# Nanobody mutations at the interface with a DUF4258 protein

The target was a DUF4258 domain-containing protein from Rhodocyclales.

Target sequence: MRHNVDFILTDHAKKRLAQRKIRVEWVSAALENPLTTEVDHNDPELMHALLYVPERFKTLRVIYKDTTKPPYIVTAYFEEAKSYEA

Starting nanobody, numbered sequentially along the chain: EVQLVESGGGLVQPGGSLTLSCAASGFTSSIPLTAWYRQAPGKKRELVAGIYKGGWKIYADSVKGRFTISRDNAKNSVYLQMNSLRAEDTAVYYCAAVTYDSEPREVNEYWGQGTLVTVSS

Predicted starting complex, target first:
Amino acid sequence: MRHNVDFILTDHAKKRLAQRKIRVEWVSAALENPLTTEVDHNDPELMHALLYVPERFKTLRVIYKDTTKPPYIVTAYFEEAKSYEA
Amino acid sequence: EVQLVESGGGLVQPGGSLTLSCAASGFTSSIPLTAWYRQAPGKKRELVAGIYKGGWKIYADSVKGRFTISRDNAKNSVYLQMNSLRAEDTAVYYCAAVTYDSEPREVNEYWGQGTLVTVSS
């Protein structure tokens, strides 16, 4: 899968995504087709985009800064089952 | 009351074609993701194709070039055109819809009952 959305992804971030078995294409898809976006609770410069990944039956959370062009990807991870205390 | 109803399954010869339909009802807004999955006997349910609200489509490698997903927003329906069918495409095909609620904040999955596709001589 390929997307035309540009974003900044450092080598360190790439390594962490690979360790979590997260494909870069899913980060692109989250920026283009999010279920929702929201501002981080603690840092108003951070945005969260949620993508449902149908191959994995899981929701991916991508955390990024959109104060730059292109957006800067901070991290991403698959959410576990919904936390009822979150 | 949310429902997904699949139709269009049946018996078809190898090389043949079928169109599956998924009619959605009871959803209060446009559906962020609608997808087709399939499950053959003794196997895990697997993604076949999906379409996001924005129009982006995804396909499993095993069906690329043979299957096409499409959506008709006026009818709240999603279709799977299956061409060049093979015996290994035999499975129950399920329609699924994935939504996001804001209160409470949660991802919800809805499933149809499934429609059987049999590819056999």
């Amino acid at each position: 899968m390929r997307h035309n959305v540009d974003f900044i992804l450092t080598d360190h971030a790439k390594k962490r995504l690979a360790q979590r078995k997260i494909r870069v294409e899913w980060v692109s898809a989250a920026l283009e087709n999010p279920l929702t976006t929201e501002v981080d609770h603690n840092d108003p410069e951070l945005m969260h985009a949620l993508l449902y990944v149908p191959e994995r039956f899981k929701t991916l959370r991508v955390i990024y800064k959109d104060t730059t062009k292109p957006p800067y990807i901070v991290t991403a991870y698959f959410e576990e089952a919904k936390s009822y205390e979150a | 009351e949310v429902q997904l109803v699949e139709s269009g399954g049946g018996l078809v010869q190898p090389g043949g074609s079928l169109t599956l339909s998924c009619a959605a009802s009871g959803f209060t807004s446009s559906i962020p993701l609608t997808a087709w999955y399939r499950q053959a006997p003794g196997k895990k349910r697997e993604l076949v194709a999906g379409i996001y609200k924005g129009g982006w489509k995804i396909y499993a490698d095993s069906v690329k070039g043979r299957f096409t997903i499409s959506r008709d927003n006026a009818k709240n329906s999603v279709y799977l055109q299956m061409n060049s069918l093979r015996a290994e495409d035999t499975a129950v095909y399920y329609c699924a819809a994935v939504t996001y609620d804001s209160e409470p904040r949660e991802v919800n999955e809805y499933w149809g009952q499934g429609t059987l596709v049999t590819v056999s001589s």

All structures here were predicted, and every statement about binding was computed from their interfaces rather than measured.

## CDR2 and the CDR3 strand

Round 1 introduced Ile58→Val/Asn108→Leu, a pair expected to enhance affinity. In CDR2, Val58 only grazed target Pro54, where isoleucine had rested. In CDR3, Leu108 reached target Lys82 and Tyr84, whereas asparagine had lacked a steady partner, and binder Val107 gained a backbone hydrogen bond with Lys82. A closer fit along the target's C-terminal strand may have explained the gain. This design became the running best.

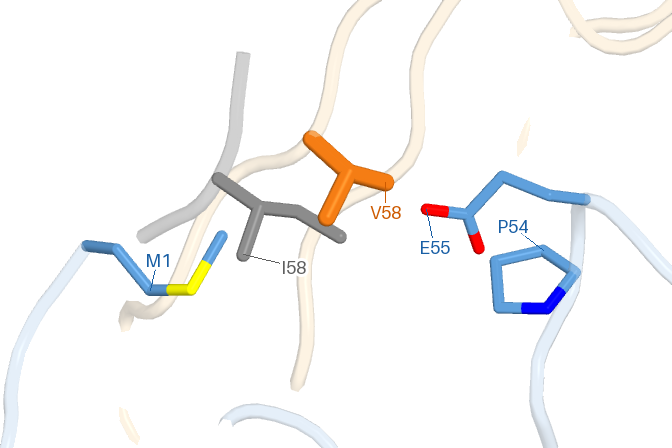
Ile58→Val near target Met1, Pro54 and Glu55, with the old side chain gray, the new one orange and target residues blue. Each close-up shows one of several predicted models, with close polar atoms joined by dashes; some don't hold up in repeat predictions, and the text doesn't count them.

In round 2, Tyr100→Lys/Glu106→Asp in CDR3 was expected to reduce affinity. Tyr100 had lain against target Thr36 and Leu50 and hydrogen-bonded to Glu38; lysine touched only Leu35. Asp106 bonded to the backbone of target Lys82, apparently too little to offset the lost ring. Neither mutation was kept.

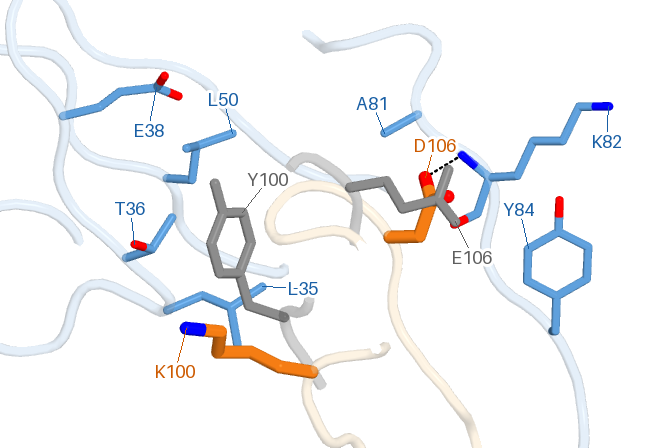
Tyr100→Lys/Glu106→Asp with target Leu35, Thr36, Glu38, Leu50 and Lys82.

Round 3, Leu33→Phe/Lys53→Arg/Glu109→Leu, was expected to leave affinity about unchanged. Phe33 in CDR1 met target Tyr52 and Pro54 as leucine had, and Arg53 in CDR2 hardly reached the target. Leu109 in CDR3 gave up glutamate's hydrogen bonds to target Tyr52 and Ser83 but preserved the backbone pairing with Lys82 and Tyr84. The running best stayed as it was.

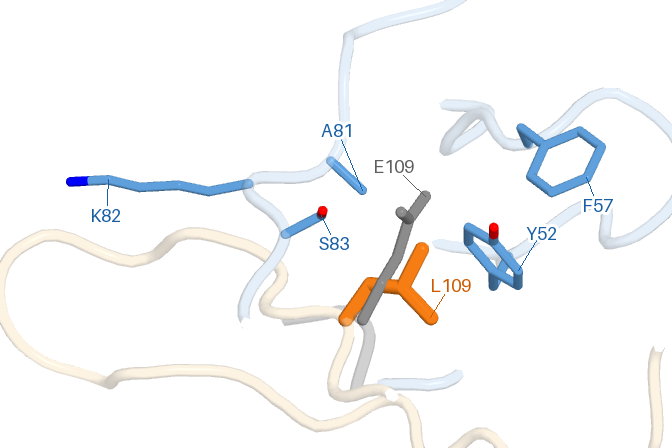
Glu109→Leu beside target Tyr52, Lys82 and Ser83.

For Tyr52→Arg/Glu109→Asp in round 4, a large reduction in affinity was expected. In CDR2, Arg52 retained tyrosine's contacts with target Leu51 and the backbone of target Tyr52. The shorter Asp109 no longer reached target Tyr52 or Ala81 and lost its backbone bond with Lys82. Looser strand pairing may have contributed, though neither mutation was isolated. Both were dropped.

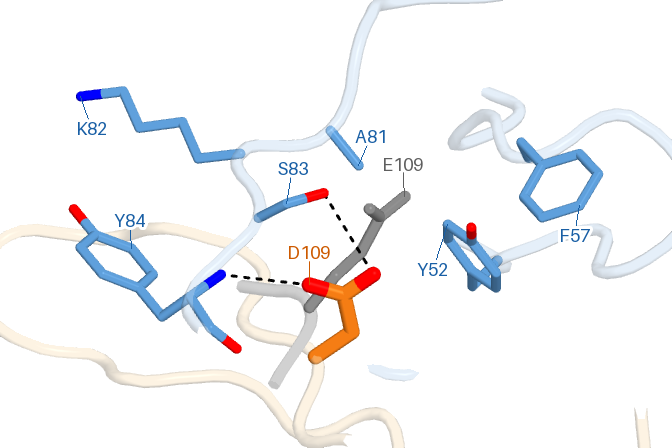
Glu109→Asp among target Tyr52, Ala81, Lys82, Ser83 and Tyr84.

Round 5 combined Ile31→Lys/Lys53→Arg/Glu109→Leu and was expected to enhance affinity greatly. Where Lys53 had only brushed target Asn33, arginine hydrogen-bonded to the backbone of Asn33 and Pro34 and lay along Leu35 and Leu51. Leu109 kept the strand pairing and offered target Tyr52 a nonpolar surface. In CDR1, contact shifted from binder Pro32 and Leu33 to Thr34 and Ala35.

Position 31 had no steady target contact before or after. Round 3 had shared the other two mutations, so either Lys31 helped indirectly or Phe33 had masked a benefit, or both. All three mutations were carried into the new running best.

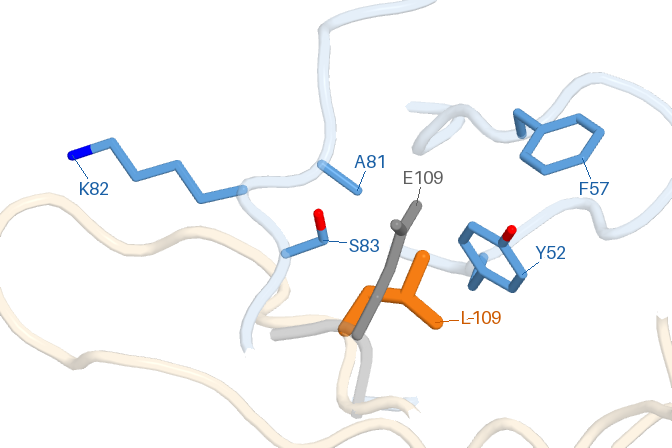
Glu109→Leu with target Tyr52, Phe57, Ala81, Lys82 and Ser83.

## The CDR2 aromatics and CDR3 around target Leu35 to Glu38

Round 6 tried Tyr52→Arg/Tyr100→Leu/Arg105→Asn, which was expected to reduce affinity sharply. In the running best, binder Tyr52 hydrogen-bonded to target Trp26 and Glu55, Tyr100 covered target Leu35 and Thr36, and Arg105 bonded to target Thr36 and the Thr37 backbone. The variant could not be placed reliably on the target, so its contacts were unknown. It was set aside.

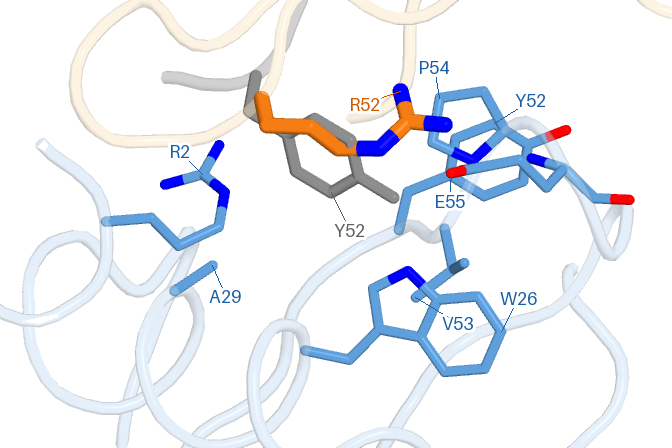
Tyr52→Arg, laid onto the earlier design's pose, near target Trp26, Pro54 and Glu55.

With Trp56→Leu/Arg105→Gly, round 7 was expected to reduce affinity. The broad ring of Trp56 in CDR2 had spanned target Arg2, Glu25 and Trp26, while leucine found no lasting partner. Gly105 surrendered arginine's contacts from target Thr36 to Glu38. Either loss could have mattered, and the running best was retained.

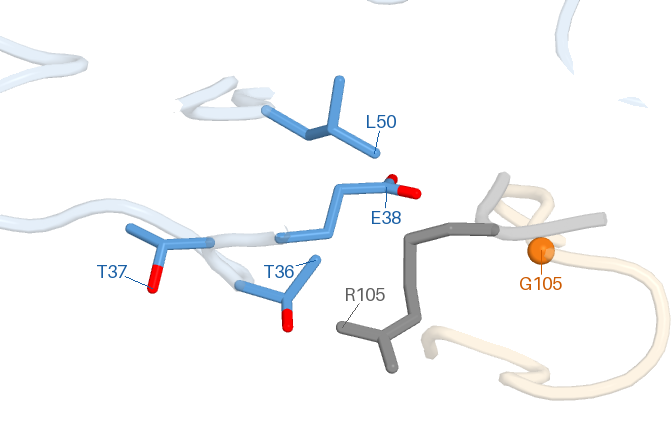
Arg105→Gly opposite target Thr36, Thr37, Glu38 and Leu50.

Val98→Phe/Glu106→Gln followed in round 8, and affinity was expected to fall steeply. Within CDR3, Phe98 touched target Leu35 and Tyr52 just as valine had, while neutral Gln106 lost the salt bridge to target Lys82. Binder Arg53 also lost its bond to target Asn33. Crowding by the larger ring and the missing charge were both plausible causes. The pair was discarded.

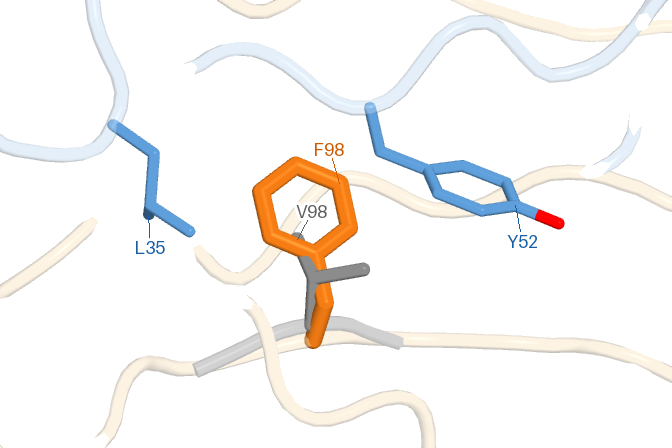
Val98→Phe next to target Leu35 and Tyr52.

## The target's C-terminal strand

Round 9 made Leu109→Glu/Tyr110→Gly, a change expected to reduce affinity greatly. Leu109 had paired with the target strand, and its CDR3 neighbour Tyr110 had rested against target Tyr84 and Ala86. No dependable binding arrangement emerged for the variant, which was not kept. Glycine removed a ring and tends to destabilize strands, but its effect could not be separated from the return to glutamate.

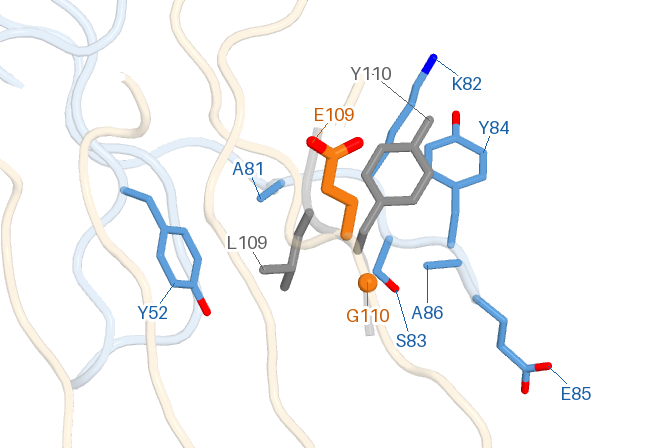
Leu109→Glu/Tyr110→Gly, superimposed on the earlier design's pose, with target Tyr52, Lys82, Tyr84 and Ala86.

## CDR2 and CDR3 across the target's helices and strands

In round 10, Tyr52→Glu/Tyr100→Asn was expected to reduce affinity by a wide margin. Glu52 held none of tyrosine's contacts with target Trp26, Leu51, Pro54 and Glu55, and Asn100 merely skimmed target Leu35 and Thr36. Smaller polar groups probably covered these partly nonpolar surfaces less well than rings did. The running best stood.

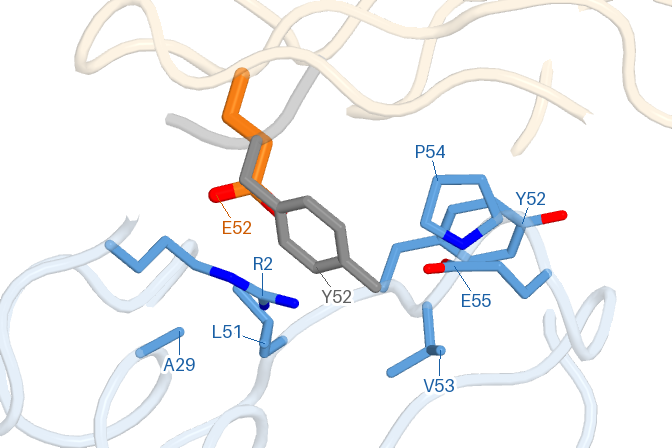
Binder Tyr52→Glu amid target Leu51, Tyr52, Pro54 and Glu55.

Round 11 paired Arg105→Gly/Val107→Thr in CDR3, with an expected reduction in affinity. Glycine again let go of target Thr36 to Glu38. Thr107 hydrogen-bonded to target Thr59 and, through its backbone, to Lys82, but lost valine's contacts with target Leu35 and Leu50. The added polar bonds seemed not to repay these losses, and the pair was dropped.

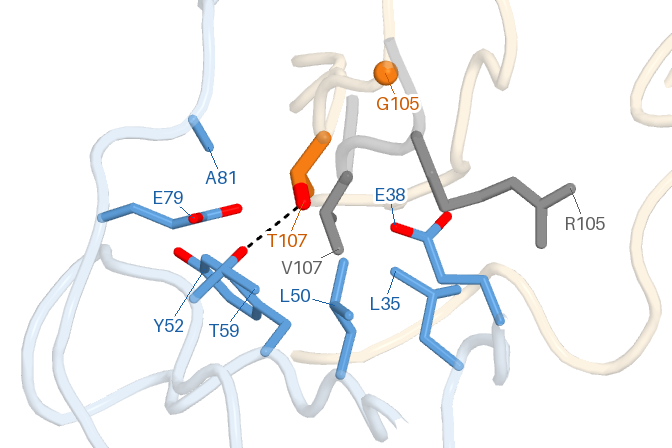
Arg105→Gly/Val107→Thr with target Leu35, Glu38, Leu50 and Thr59.

The mutations of round 12, Lys31→Ile/Arg105→Gly/Leu108→Tyr, were expected to reduce affinity strongly. Gly105 had no stable partner, and Tyr108 met target Tyr84 as leucine had. Position 31 still made no steady contact, yet binder Pro32 and Leu33 resumed their earlier contacts and Thr34 left target Tyr52. This suggested a return toward the older CDR1 arrangement. None was carried forward.

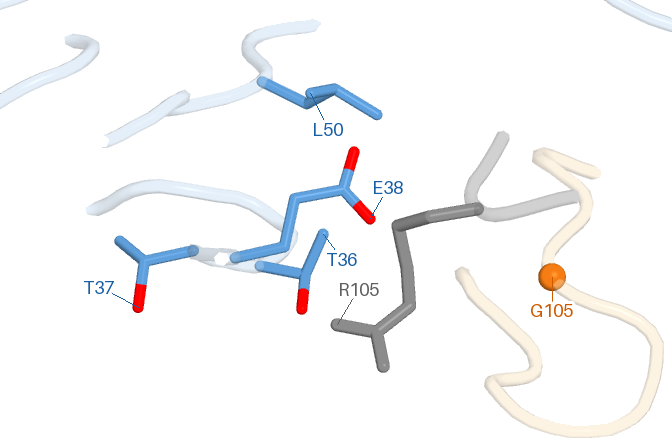
Arg105→Gly beside target Thr36, Thr37 and Glu38.

Round 13 tested Tyr52→Arg/Arg105→Gln, and a large drop in affinity was expected. The mutations removed the ring that had sat against target Trp26 and Pro54 and the positive charge near target Glu38. As in round 6, the modelled placement was too uncertain to show what replaced those contacts. The running best was unchanged.

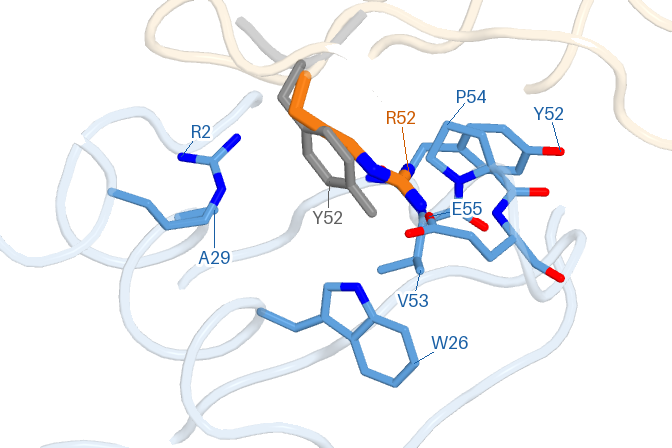
Tyr52→Arg, overlaid on the earlier design's pose, with target Trp26, Ala29, Pro54 and Glu55.

Arg53→Lys/Leu108→Tyr, in round 14, was expected to reduce affinity greatly. Lysine kept the charge but lost arginine's whole hold on target Asn33, Pro34, Leu35 and Leu51, while Tyr108 stayed on target Tyr84 and added Lys82. The older CDR1 contacts returned even with Lys31 present. Arginine's flat guanidinium group probably suited that stretch of backbone better, although tyrosine may also have carried a cost. Neither was kept.

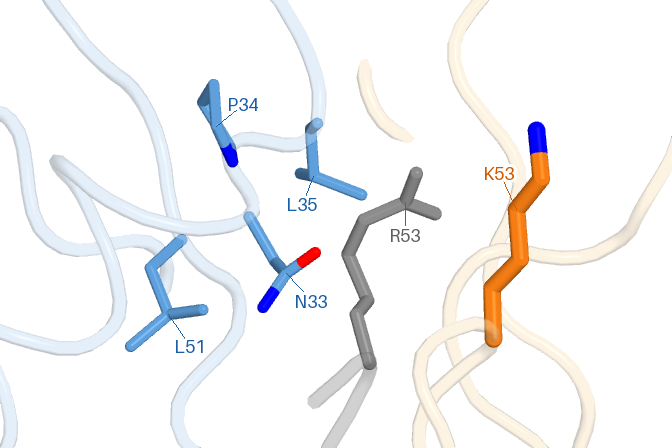
Arg53→Lys near target Asn33, Pro34, Leu35 and Leu51.

## CDR3 between target Thr36 and Tyr84

Round 15 brought Arg105→Gly/Leu108→Ala, expected to reduce affinity. Alanine still touched target Tyr84, but glycine lost arginine's contacts around target Thr36. New hydrogen bonds from binder Tyr100 to target Glu38 and from binder Glu106 to target Tyr84 apparently did not compensate. The variant was set aside.

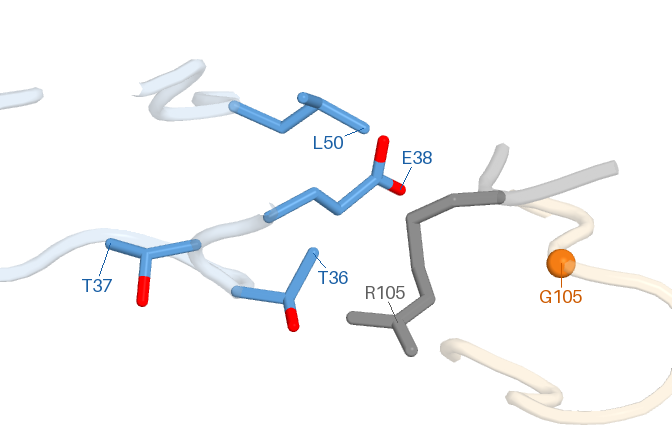
Arg105→Gly facing target Thr36, Glu38 and Leu50.

In round 16, Arg105→Gly/Val107→Thr/Leu108→Ile was expected to reduce affinity sharply. Gly105 lost contact with the target, and Thr107 bonded to target Thr59. Only Ile108 distinguished this variant from the milder loss of round 11, which implicated isoleucine in this background. It touched target Tyr84 as leucine had, so its contacts did not explain the difference. The running best remained.

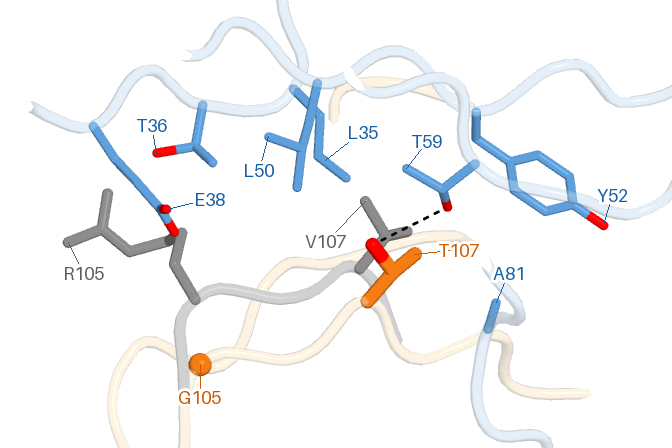
Arg105→Gly/Val107→Thr among target Leu35, Thr36, Glu38, Thr59 and Ala81.

For round 17, Ser30→Ile/Tyr100→Gln/Leu109→Ile, the expectation was greatly reduced affinity. Position 30 in CDR1 still only grazed target Leu35, and Gln100 stayed against target Leu35 and Thr36. Ile109 kept the strand pairing while trading target Ser83 for Ala81. Binder Thr34 and Ala35 lost their contacts, hinting at a shifted fit, but the local changes did not clearly explain so large a loss. The mutations were dropped.

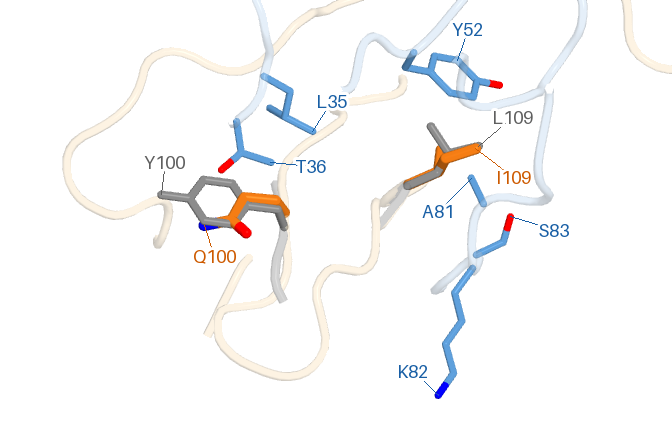
Tyr100→Gln/Leu109→Ile with target Leu35, Thr36, Tyr52, Ala81 and Ser83.

## The whole interface

The best design overall came from round 5 and carried Ile31→Lys/Lys53→Arg/Ile58→Val/Asn108→Leu/Glu109→Leu. Together these were expected to enhance affinity greatly over the starting nanobody, and the interface was predicted with confidence.

Final sequence: EVQLVESGGGLVQPGGSLTLSCAASGFTSSKPLTAWYRQAPGKKRELVAGIYRGGWKVYADSVKGRFTISRDNAKNSVYLQMNSLRAEDTAVYYCAAVTYDSEPREVLLYWGQGTLVTVSS

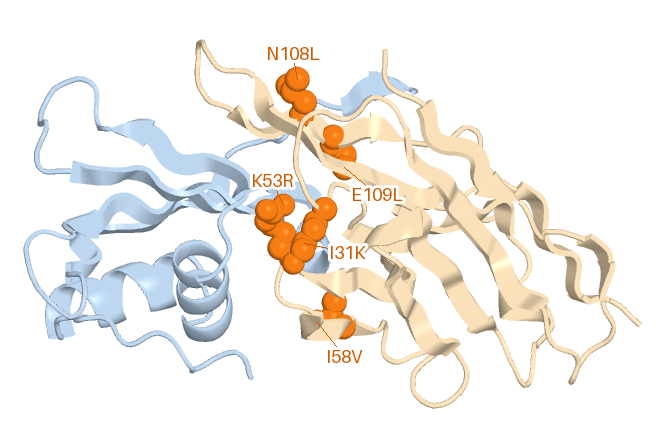
The final complex, with the target pale blue, the binder pale orange and side chains that differ from the start as orange spheres.

In CDR2, the predictions favored arginine at 53 against the backbone of target Asn33 and Pro34, with tyrosine at 52 and tryptophan at 56 around target Trp26. Framework residues Tyr37, Leu47 and Trp111 covered the patch formed by target Pro54, Glu55 and Phe57, but were never varied. Any benefit of binder Lys31 appeared indirect.

In CDR3, they favored compact valines at 98 and 107 and an aromatic ring at 100 around target Leu35, arginine at 105 beside target Thr36 to Glu38, and glutamate at 106 opposite target Lys82. Leucines at 108 and 109, followed by Tyr110, suited the segment that paired with the target's C-terminal strand.

The predictions disfavored designs that stripped these aromatic rings, shortened Arg105 or enlarged Val98. Even conservative swaps, such as lysine at binder position 53 or isoleucine at 108 or 109, appeared in designs with large expected losses. Because every round changed several residues, these preferences were better supported as combinations than as rules for single positions.